Biochemist: Which surface of the target does this minibinder cover? The target is a DUF402 domain-containing protein from Pontibacillus.

Target sequence: MKVKYADRSHWNRVKERSFSVHHENSESFQGAVAVLHIHKVQTRLVIPYEDSNICIADDGYVWVQHFPKGEHFTVTAMINQNGNVVQWYIDMIHAYGETEDGIPWYEDLYLDVVALPNGGYYTLDHDELDAAWRLGDITREQYDLALRTHRKVTSLLELGQFDILREAEKWVGSDEI

Starting binder, 67 residues: MNEEERKELEEILLEEFEEAAEKKGKDGRRIFRRQIKAFKNSSLEELEKEFKVLIQELKDGNSFYNL

Predicted structure:
């Protein structure tokens, strides 16, 4: 099982950044929000999907990551210079925590969903989840949790009811950090 | 730009990518073939620069599959 940190501090592609964490308890969202302002990159990051190439990181991009309390997923909205979300990256996770300095970390369950503004989505890395179970790197309970959470996420996406995708709009252009 | 020069560069990058991917237990050839599509219209300089960053990120465990 992989542990990831919300500030992406080991990601050397990002040369200059600002990072902040906000704990929210509104009617629409309860949990942590990690905001990464990407000021300067070494080179832009373009991801080829079946029908398009999507730039997800470049100078002036913002990654807004929501950690909904009590859920086993986290959602990263990747926002371009014009304030538009170019994709949402949804990690299936086992656990959430914070470092002594307040940096969110999470235990990644390998299985990911990419949601696109056109309403389409892709599942990624199912083979990594299967390998992790086969090799004994995760328990049966963790394997089943990833699958259950993935079904919940994809069902909500298909119904147009994954409302957390809209939460990133509150962070567009409103905060310099 | 010469298509033969581009093919040579792509083969060199594939070899480096596969080596890094193998050490991380990943199918480097499949991943490379997917990623190369993003650079099909890039200059040779851009292709090399972008892929060297991708290769280093894979070695560091910070590829987009691990972000």
């Amino acid at each position: 099982m992989k542990v990831k940190y919300a500030d992406r501090s080991h990601w050397n592609r990002v040369k200059e950044r600002s990072f902040s964490v906000h704990h929210e308890n509104s009617e629409s969202f309860q949990g942590a929000v990690a905001v990464l302002h990407i000021h300067k990159v070494q080179t832009r990051l373009v991801i080829p999907y079946e029908d398009s190439n999507i730039c997800i990181a470049d100078d002036g991009y913002v990654w807004v990551q929501h950690f909904p309390k009590g859920e086993h997923f986290t959602v990263t909205a990747m926002i371009n210079q014009n304030g538009n979300v170019v994709q949402w990256y949804i990690d299936m996770i086992h656990a959430y925590g914070e470092t002594e300095d307040g940096i969110p970390w999470y235990e990644d369950l390998y299985l990911d969903v990419v949601a696109l503004p056109n309403g389409g989505y892709y599942t990624l890395d199912h083979d990594e989840l299967d390998a992790a179970w086969r090799l004994g790197d995760i328990t049966r309970e963790q394997y089943d949790l990833a699958l259950r959470t993935h079904r919940k996420v994809t069902s909500l996406l298909e119904l147009g009811q994954f409302d957390i995708l809209r939460e990133a709009e509150k962070w567009v252009g409103s905060d310099e950090i | 730009m010469n298509e033969e020069e581009r093919k040579e560069l792509e083969e060199i990058l594939l070899e480096e990518f596969e080596e890094a991917a193998e050490k991380k237990g990943k199918d480097g050839r499949r991943i490379f073939r997917r990623q190369i599509k993003a650079f099909k219209n890039s200059s040779l300089e851009e292709l090399e620069k972008e892929f060297k960053v991708l290769i280093q990120e894979l070695k560091d465990g910070n590829s987009f599959y691990n972000l």

Structural biologist: It covers a largely hydrophobic strand, the target's Leu45 to Pro48, and neighbouring loops carrying His10, Trp11, Arg13, Gln42 and Thr43. The binder's second helix meets the strand, its third helix meets the loops, and its C-terminal tail reaches toward the target's Trp63. All the structures here are computed rather than measured, as is every verdict on binding.

Biochemist: Each step swaps binder residues in the incumbent, the best design so far. Is binding preserved with Leu67→Phe?

Structural biologist: Yes, it is essentially preserved in the prediction. The last residue of the tail leaves the target's Trp11 and Trp63 for Tyr49. The pose shifts and the binder's Phe64 takes over both tryptophans, which may explain the even result. We keep Leu67.

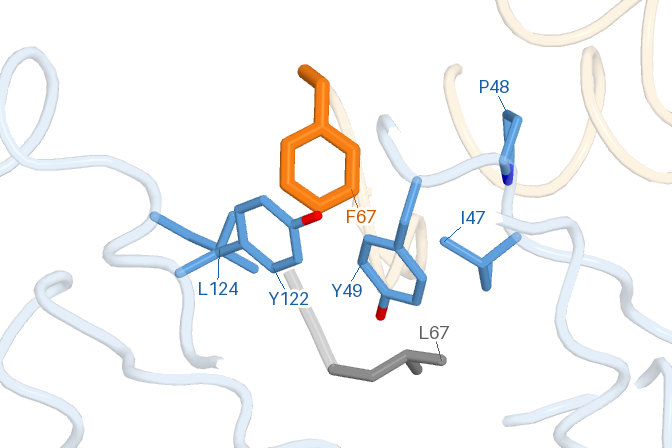
Leu67→Phe near the target's Ile47, Pro48 and Tyr49, with the old binder overlaid on the new pose; close-ups show old side chains gray, new ones orange and target residues blue. Only one of the repeated predictions is pictured each time, with dashes for its possible hydrogen bonds; the description keeps to bonds found in a majority of the models.

Biochemist: True or false: Gln35→Ala makes it a weaker binder.

Structural biologist: False, predicted binding hardly moves. Gln35, in the second helix, rests against the target's Pro48, whereas alanine makes no lasting contact. The pose shifts, again bringing the binder's Phe64 to the tryptophans. The glutamine seems to contribute little, but the incumbent stands.

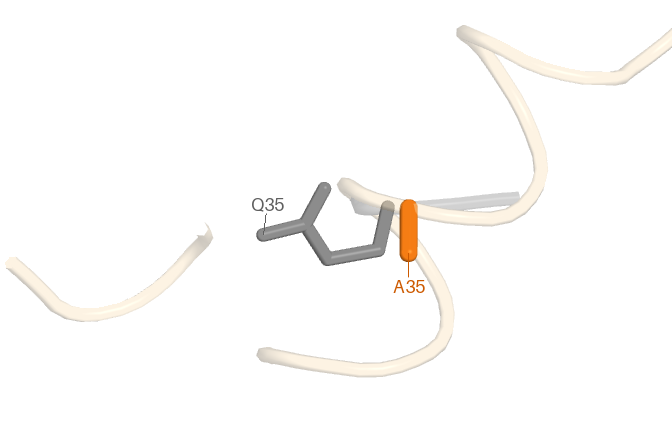
Gln35→Ala, with the old binder overlaid on the new pose and no target residue close enough to draw.

Biochemist: Does Gln35→Leu + Glu50→Leu raise, lower or preserve binding?

Structural biologist: It lowers predicted binding sharply. In the incumbent, Gln35 touches the target's Pro48, and Glu50, in the third helix, touches its Thr43. The variant cannot be placed reliably, so there are no new contacts to explain the loss, and I cannot single out either leucine. Both are dropped.

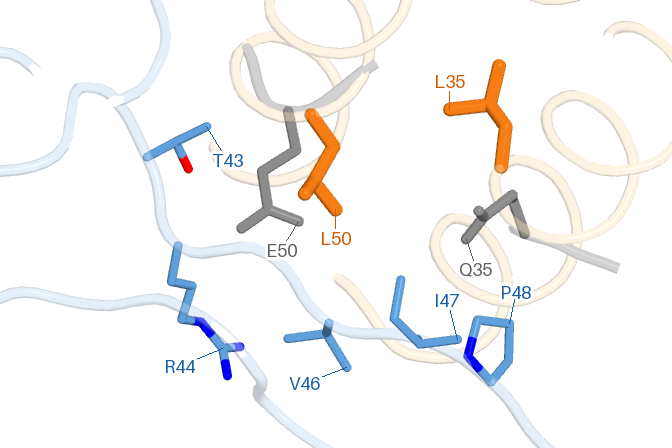
Gln35→Leu + Glu50→Leu overlaid on the earlier pose, near the target's Thr43, Arg44 and Pro48.

Biochemist: What would you expect from Glu57→Ile + Asn62→Tyr?

Structural biologist: Expect much weaker binding, with no dependable pose. Glu57, in the third helix, forms a salt bridge with the target's Arg13 and a hydrogen bond to Trp11. The binder's Asn62, in the tail, hydrogen-bonds to the backbone of the target's His10. Isoleucine can make neither of glutamate's bonds, and tyrosine is far bulkier than asparagine. Either could be responsible, and neither stays.

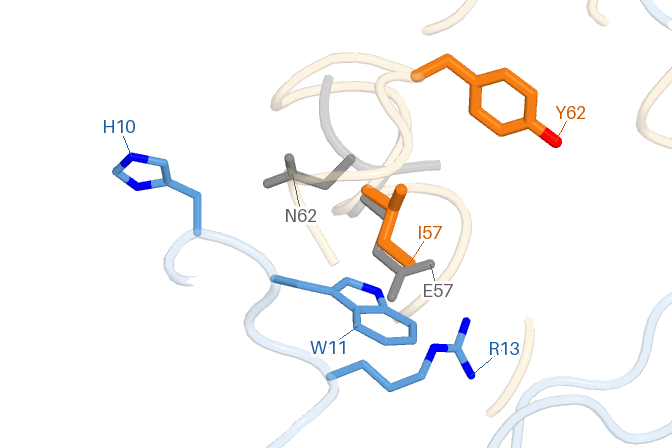
Glu57→Ile + Asn62→Tyr overlaid on the earlier pose, near the target's His10, Trp11 and Arg13.

Biochemist: Does binding survive Ala38→Lys?

Structural biologist: No, it is predicted to fall steeply. Ala38, in the second helix, lies against the target's Val46 and Pro48. The lysine variant has no trustworthy pose, so I can only infer that a charged amine is a poor match for that nonpolar patch. The incumbent is unchanged.

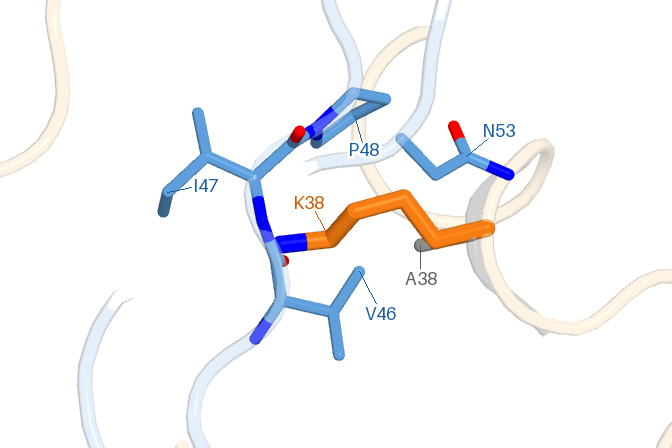
Ala38→Lys overlaid on the earlier pose, near the target's Val46, Pro48 and Asn53.

Biochemist: True or false: Ala38→Leu weakens binding.

Structural biologist: False, the predicted binding is stronger. Leucine keeps alanine's contacts with the target's Val46 and Pro48 and extends to Asn53. The pose shifts, and the binder's Lys26 gains a salt bridge to the target's Asp125. Evidently there is room for a larger side chain, which suggests that lysine's trouble is its charge. The Leu38 design becomes the incumbent.

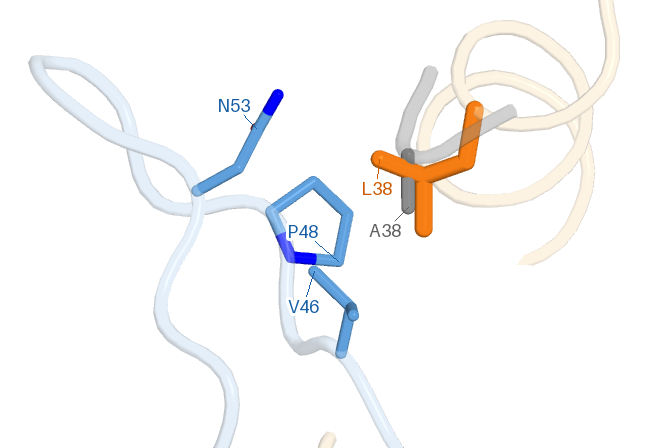
Ala38→Leu with the target's Val46, Pro48 and Asn53.

Biochemist: Which way does Asn66→His move binding: up, down or neither?

Structural biologist: Neither, by the prediction. In the current pose, Asn66 of the tail hydrogen-bonds to the target's Asp125, while histidine only grazes Tyr89 and Leu124. That hydrogen bond looks dispensable, though with nothing gained we keep asparagine.

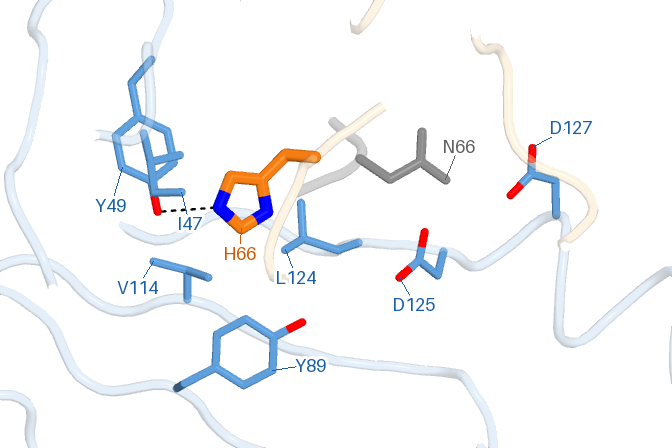
Asn66→His near the target's Tyr89, Leu124 and Asp125.

Biochemist: What should I expect from Glu50→His + Leu54→Met?

Structural biologist: Expect stronger binding. Both sit in the third helix. Glu50 hydrogen-bonds to the target's Thr43, whereas histidine lightly brushes Thr43 and Arg44. Leu54 skims the target's Arg13 and Leu45, and methionine only Arg13. Those faint contacts do not explain the gain, although the binder's Gln35 and Lys49 pick up hydrogen bonds to the target backbone at Val46 and Gln42, respectively. The pair enters the incumbent, with the credit undivided.

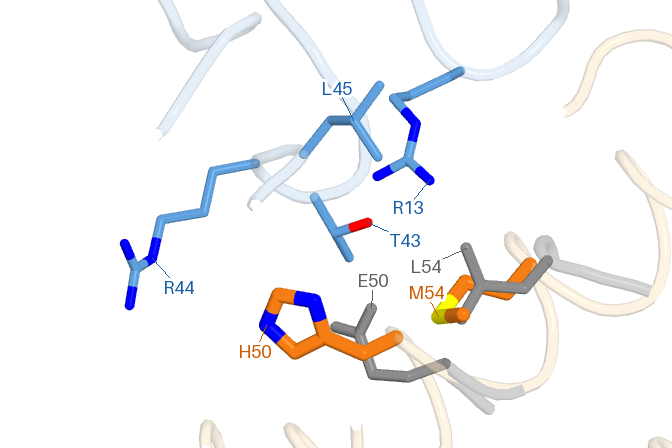
Glu50→His + Leu54→Met with the target's Arg13, Thr43, Arg44 and Leu45.

Biochemist: Is binding preserved in the Gln35→Phe variant?

Structural biologist: Preserved and improved, according to the prediction. Glutamine's hydrogen bond to the backbone of the target's Val46 gives way to a ring lying against Ile47 and Pro48. The binder's Leu38 regains contact with that proline, and its Leu67 joins in on both residues. Covering this nonpolar stretch seems worth more than the hydrogen bond. Phe35 is carried forward.

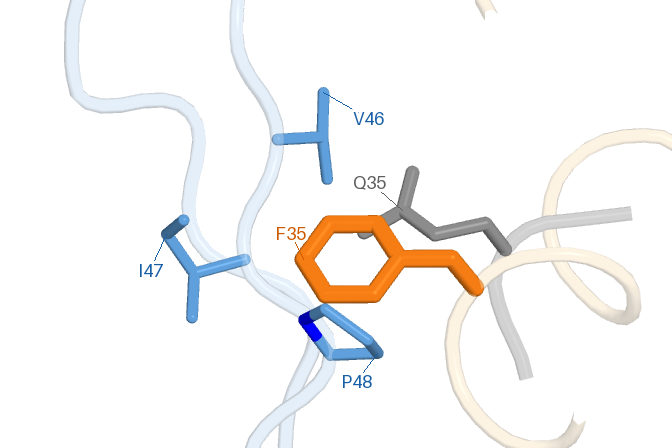
Gln35→Phe with the target's Val46, Ile47 and Pro48.

Biochemist: True or false: Arg34→Lys + Lys49→Tyr weakens binding.

Structural biologist: True, it is predicted to be far weaker. Arg34, in the second helix, hydrogen-bonds to the backbone of the target's Pro48. The variant adopts a different pose, with Lys34 bonding to the target's Tyr89 and Asp112 but sitting near the like charge of Lys4. In the third helix, Lys49 rests on the target's Thr43, which tyrosine scarcely reaches. Arginine's backbone bond may help hold the pose, but the swaps are not separated, and both are discarded.

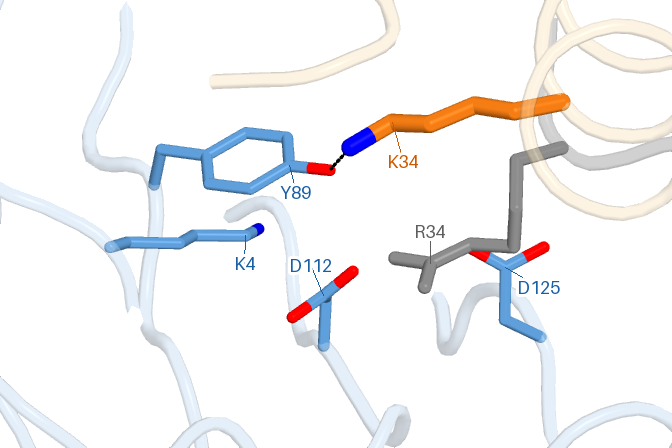
Arg34→Lys near the target's Lys4, Tyr89 and Asp112, with the old binder overlaid on the new pose.

Biochemist: Does Asp60→Gln raise, lower or preserve binding?

Structural biologist: It preserves it in the model. Asp60, in the third helix, is only just in reach of the target's Asn12, and glutamine is similarly marginal against His10 and Asn12. The binder's Asn62 loses its backbone hydrogen bond without evident cost. Aspartate stays.

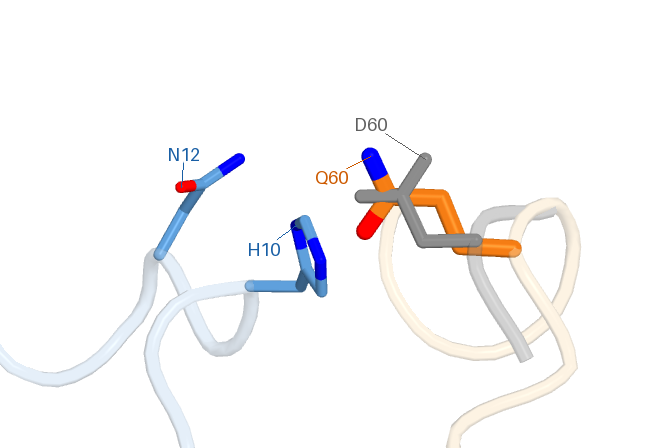
Asp60→Gln near the target's His10 and Asn12.

Biochemist: What would you expect with Phe35→Glu?

Structural biologist: Expect considerably weaker binding. Glutamate still touches the target's Pro48 but loses Ile47, and the binder's Leu67 comes away from the proline. Trading the ring for a carboxylate probably both uncovers nonpolar surface and puts a charge where it is poorly solvated. Phe35 remains.

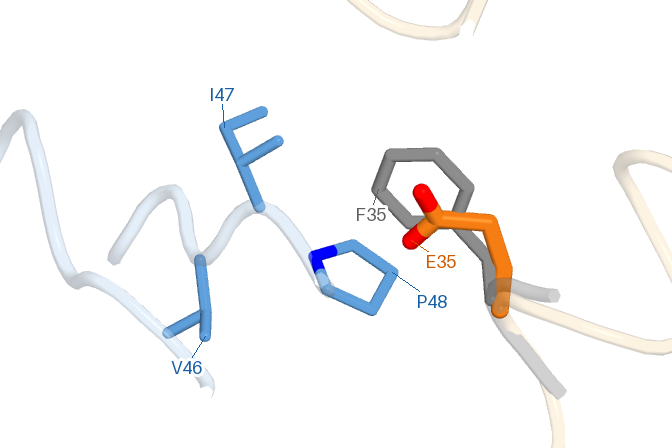
Phe35→Glu with the target's Val46, Ile47 and Pro48.

Biochemist: Does binding hold up with Asp60→Glu?

Structural biologist: Yes, the prediction is about level. The longer acid, like glutamine, merely skims the target's His10 and Asn12. With or without a charge, this position seems too peripheral to matter much, so the incumbent stands.

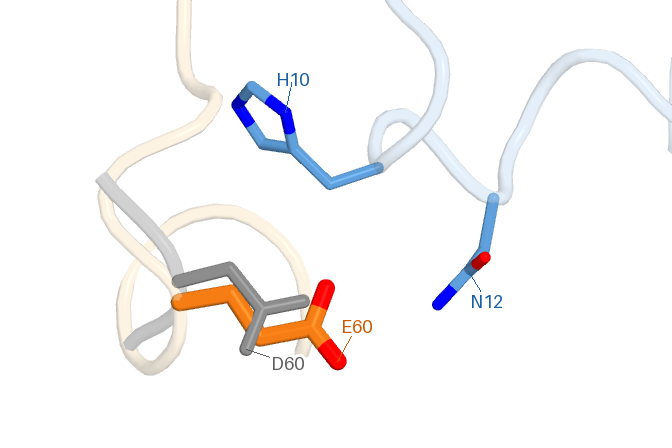
Asp60→Glu near the target's His10 and Asn12.

Biochemist: True or false: Phe39→Tyr makes binding weaker.

Structural biologist: False, computed binding is much the same. Although it belongs to the second helix, neither ring keeps a consistent contact with the target, so the added hydroxyl presumably has nothing there to engage. We keep Phe39.

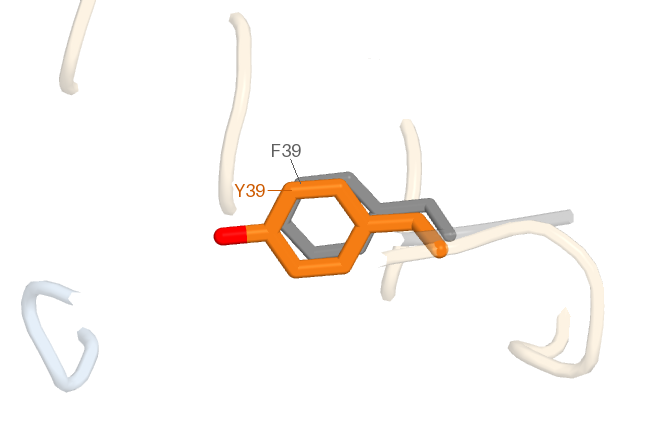
Phe39→Tyr, with no target residue close enough to draw.

Biochemist: Would Lys24→Glu + Leu67→Glu raise, lower or preserve binding?

Structural biologist: It is predicted to preserve it. Lys24, in the first helix, hardly reaches the target's Glu128, while glutamate forms a salt bridge with its Lys2. At the tail's tip, Leu67 lies against the target's Ile47, Pro48 and Tyr49, and glutamate gives those up and ends near the like charge of Asp127. A gain may offset a loss, or both positions may be tolerant. Neither swap is kept.

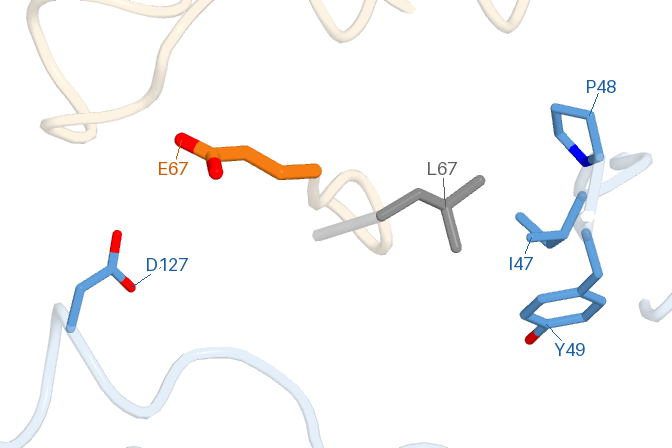
Leu67→Glu near the target's Ile47, Pro48, Tyr49 and Asp127.

Biochemist: What do you expect from Phe64→Met?

Structural biologist: Expect roughly unchanged binding. Phe64, in the tail, nestles among the target's Trp11, Ile56, Trp63 and Tyr89. Methionine loses Trp11 but keeps the rest, suggesting that a flexible hydrophobic chain can stand in for the ring. The incumbent retains phenylalanine.

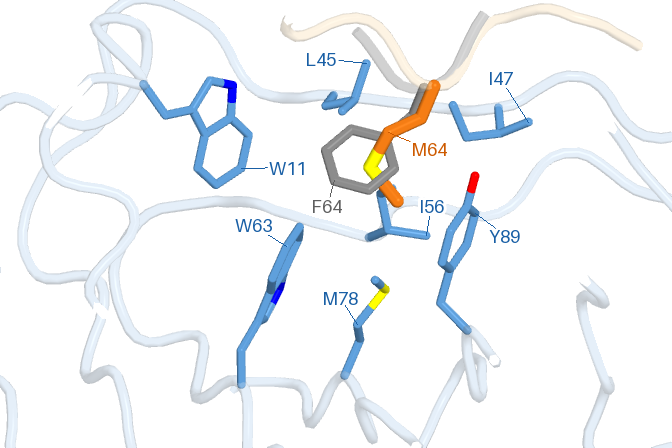
Phe64→Met among the target's Trp11, Ile56, Trp63 and Tyr89.

Biochemist: Is binding preserved with Phe35→Leu + Glu57→Gln?

Structural biologist: No, it is greatly reduced in the prediction, and the pose is too uncertain to read. Leucine removes the ring that covers the target's Ile47 and Pro48. Glutamine can still hydrogen-bond, but cannot replace Glu57's salt bridge to the target's Arg13. Both pairs that replace Glu57 fare badly, but so do both that introduce Leu35, so the blame stays unresolved. The incumbent stands.

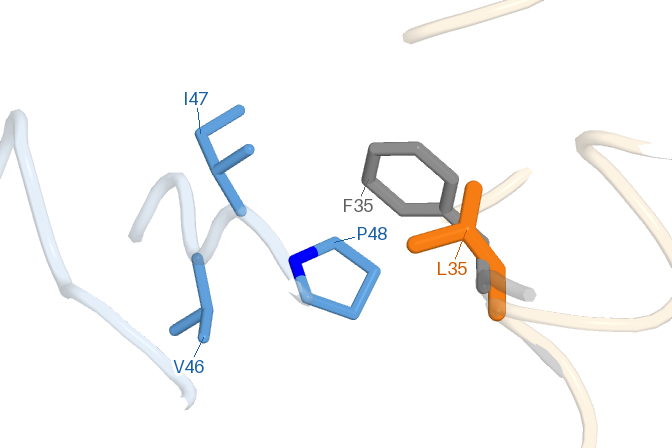
Phe35→Leu overlaid on the earlier pose, near the target's Val46, Ile47 and Pro48.

Biochemist: Which design comes out best overall?

Structural biologist: The one carrying Gln35→Phe + Ala38→Leu + Glu50→His + Leu54→Met. It is predicted to bind far better than the start, with a confidently modelled interface.

Final sequence: MNEEERKELEEILLEEFEEAAEKKGKDGRRIFRRFIKLFKNSSLEELEKHFKVMIQELKDGNSFYNL

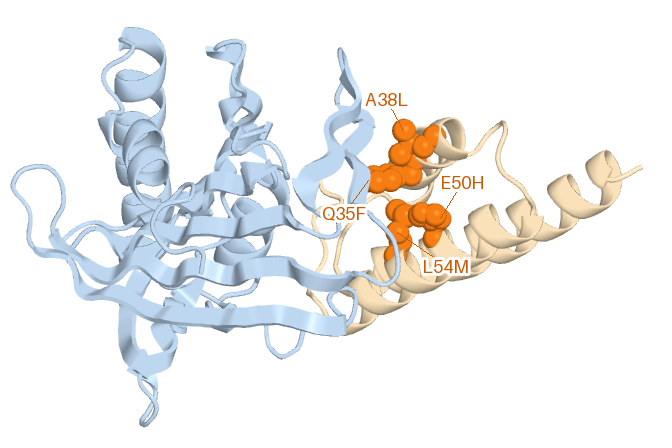
The final complex, with the target pale blue, the binder pale orange and side chains that differ from the start as orange spheres.

Biochemist: So what does this target want from a binder?

Structural biologist: The predictions favor hydrophobic cover for the target's Val46, Ile47 and Pro48, supplied by the binder's Phe35 and Leu38. They also favor His50 and Met54 as a pair, for reasons the contacts leave unclear. Binder position 64 accepts phenylalanine or methionine in the pocket by the target's Trp63 and Tyr89.

Around those nonpolar contacts, the best model has the binder's Glu57 bonded to the target's Arg13 and Trp11, and its Arg34 to the backbone of the target's Pro48. Both look worth keeping, though neither is swapped alone. Binder positions 39, 60, 66 and 67 tolerate the swaps tried. The clearest thing to avoid is charge against the hydrophobic strand, as with glutamate at binder position 35 or lysine at 38.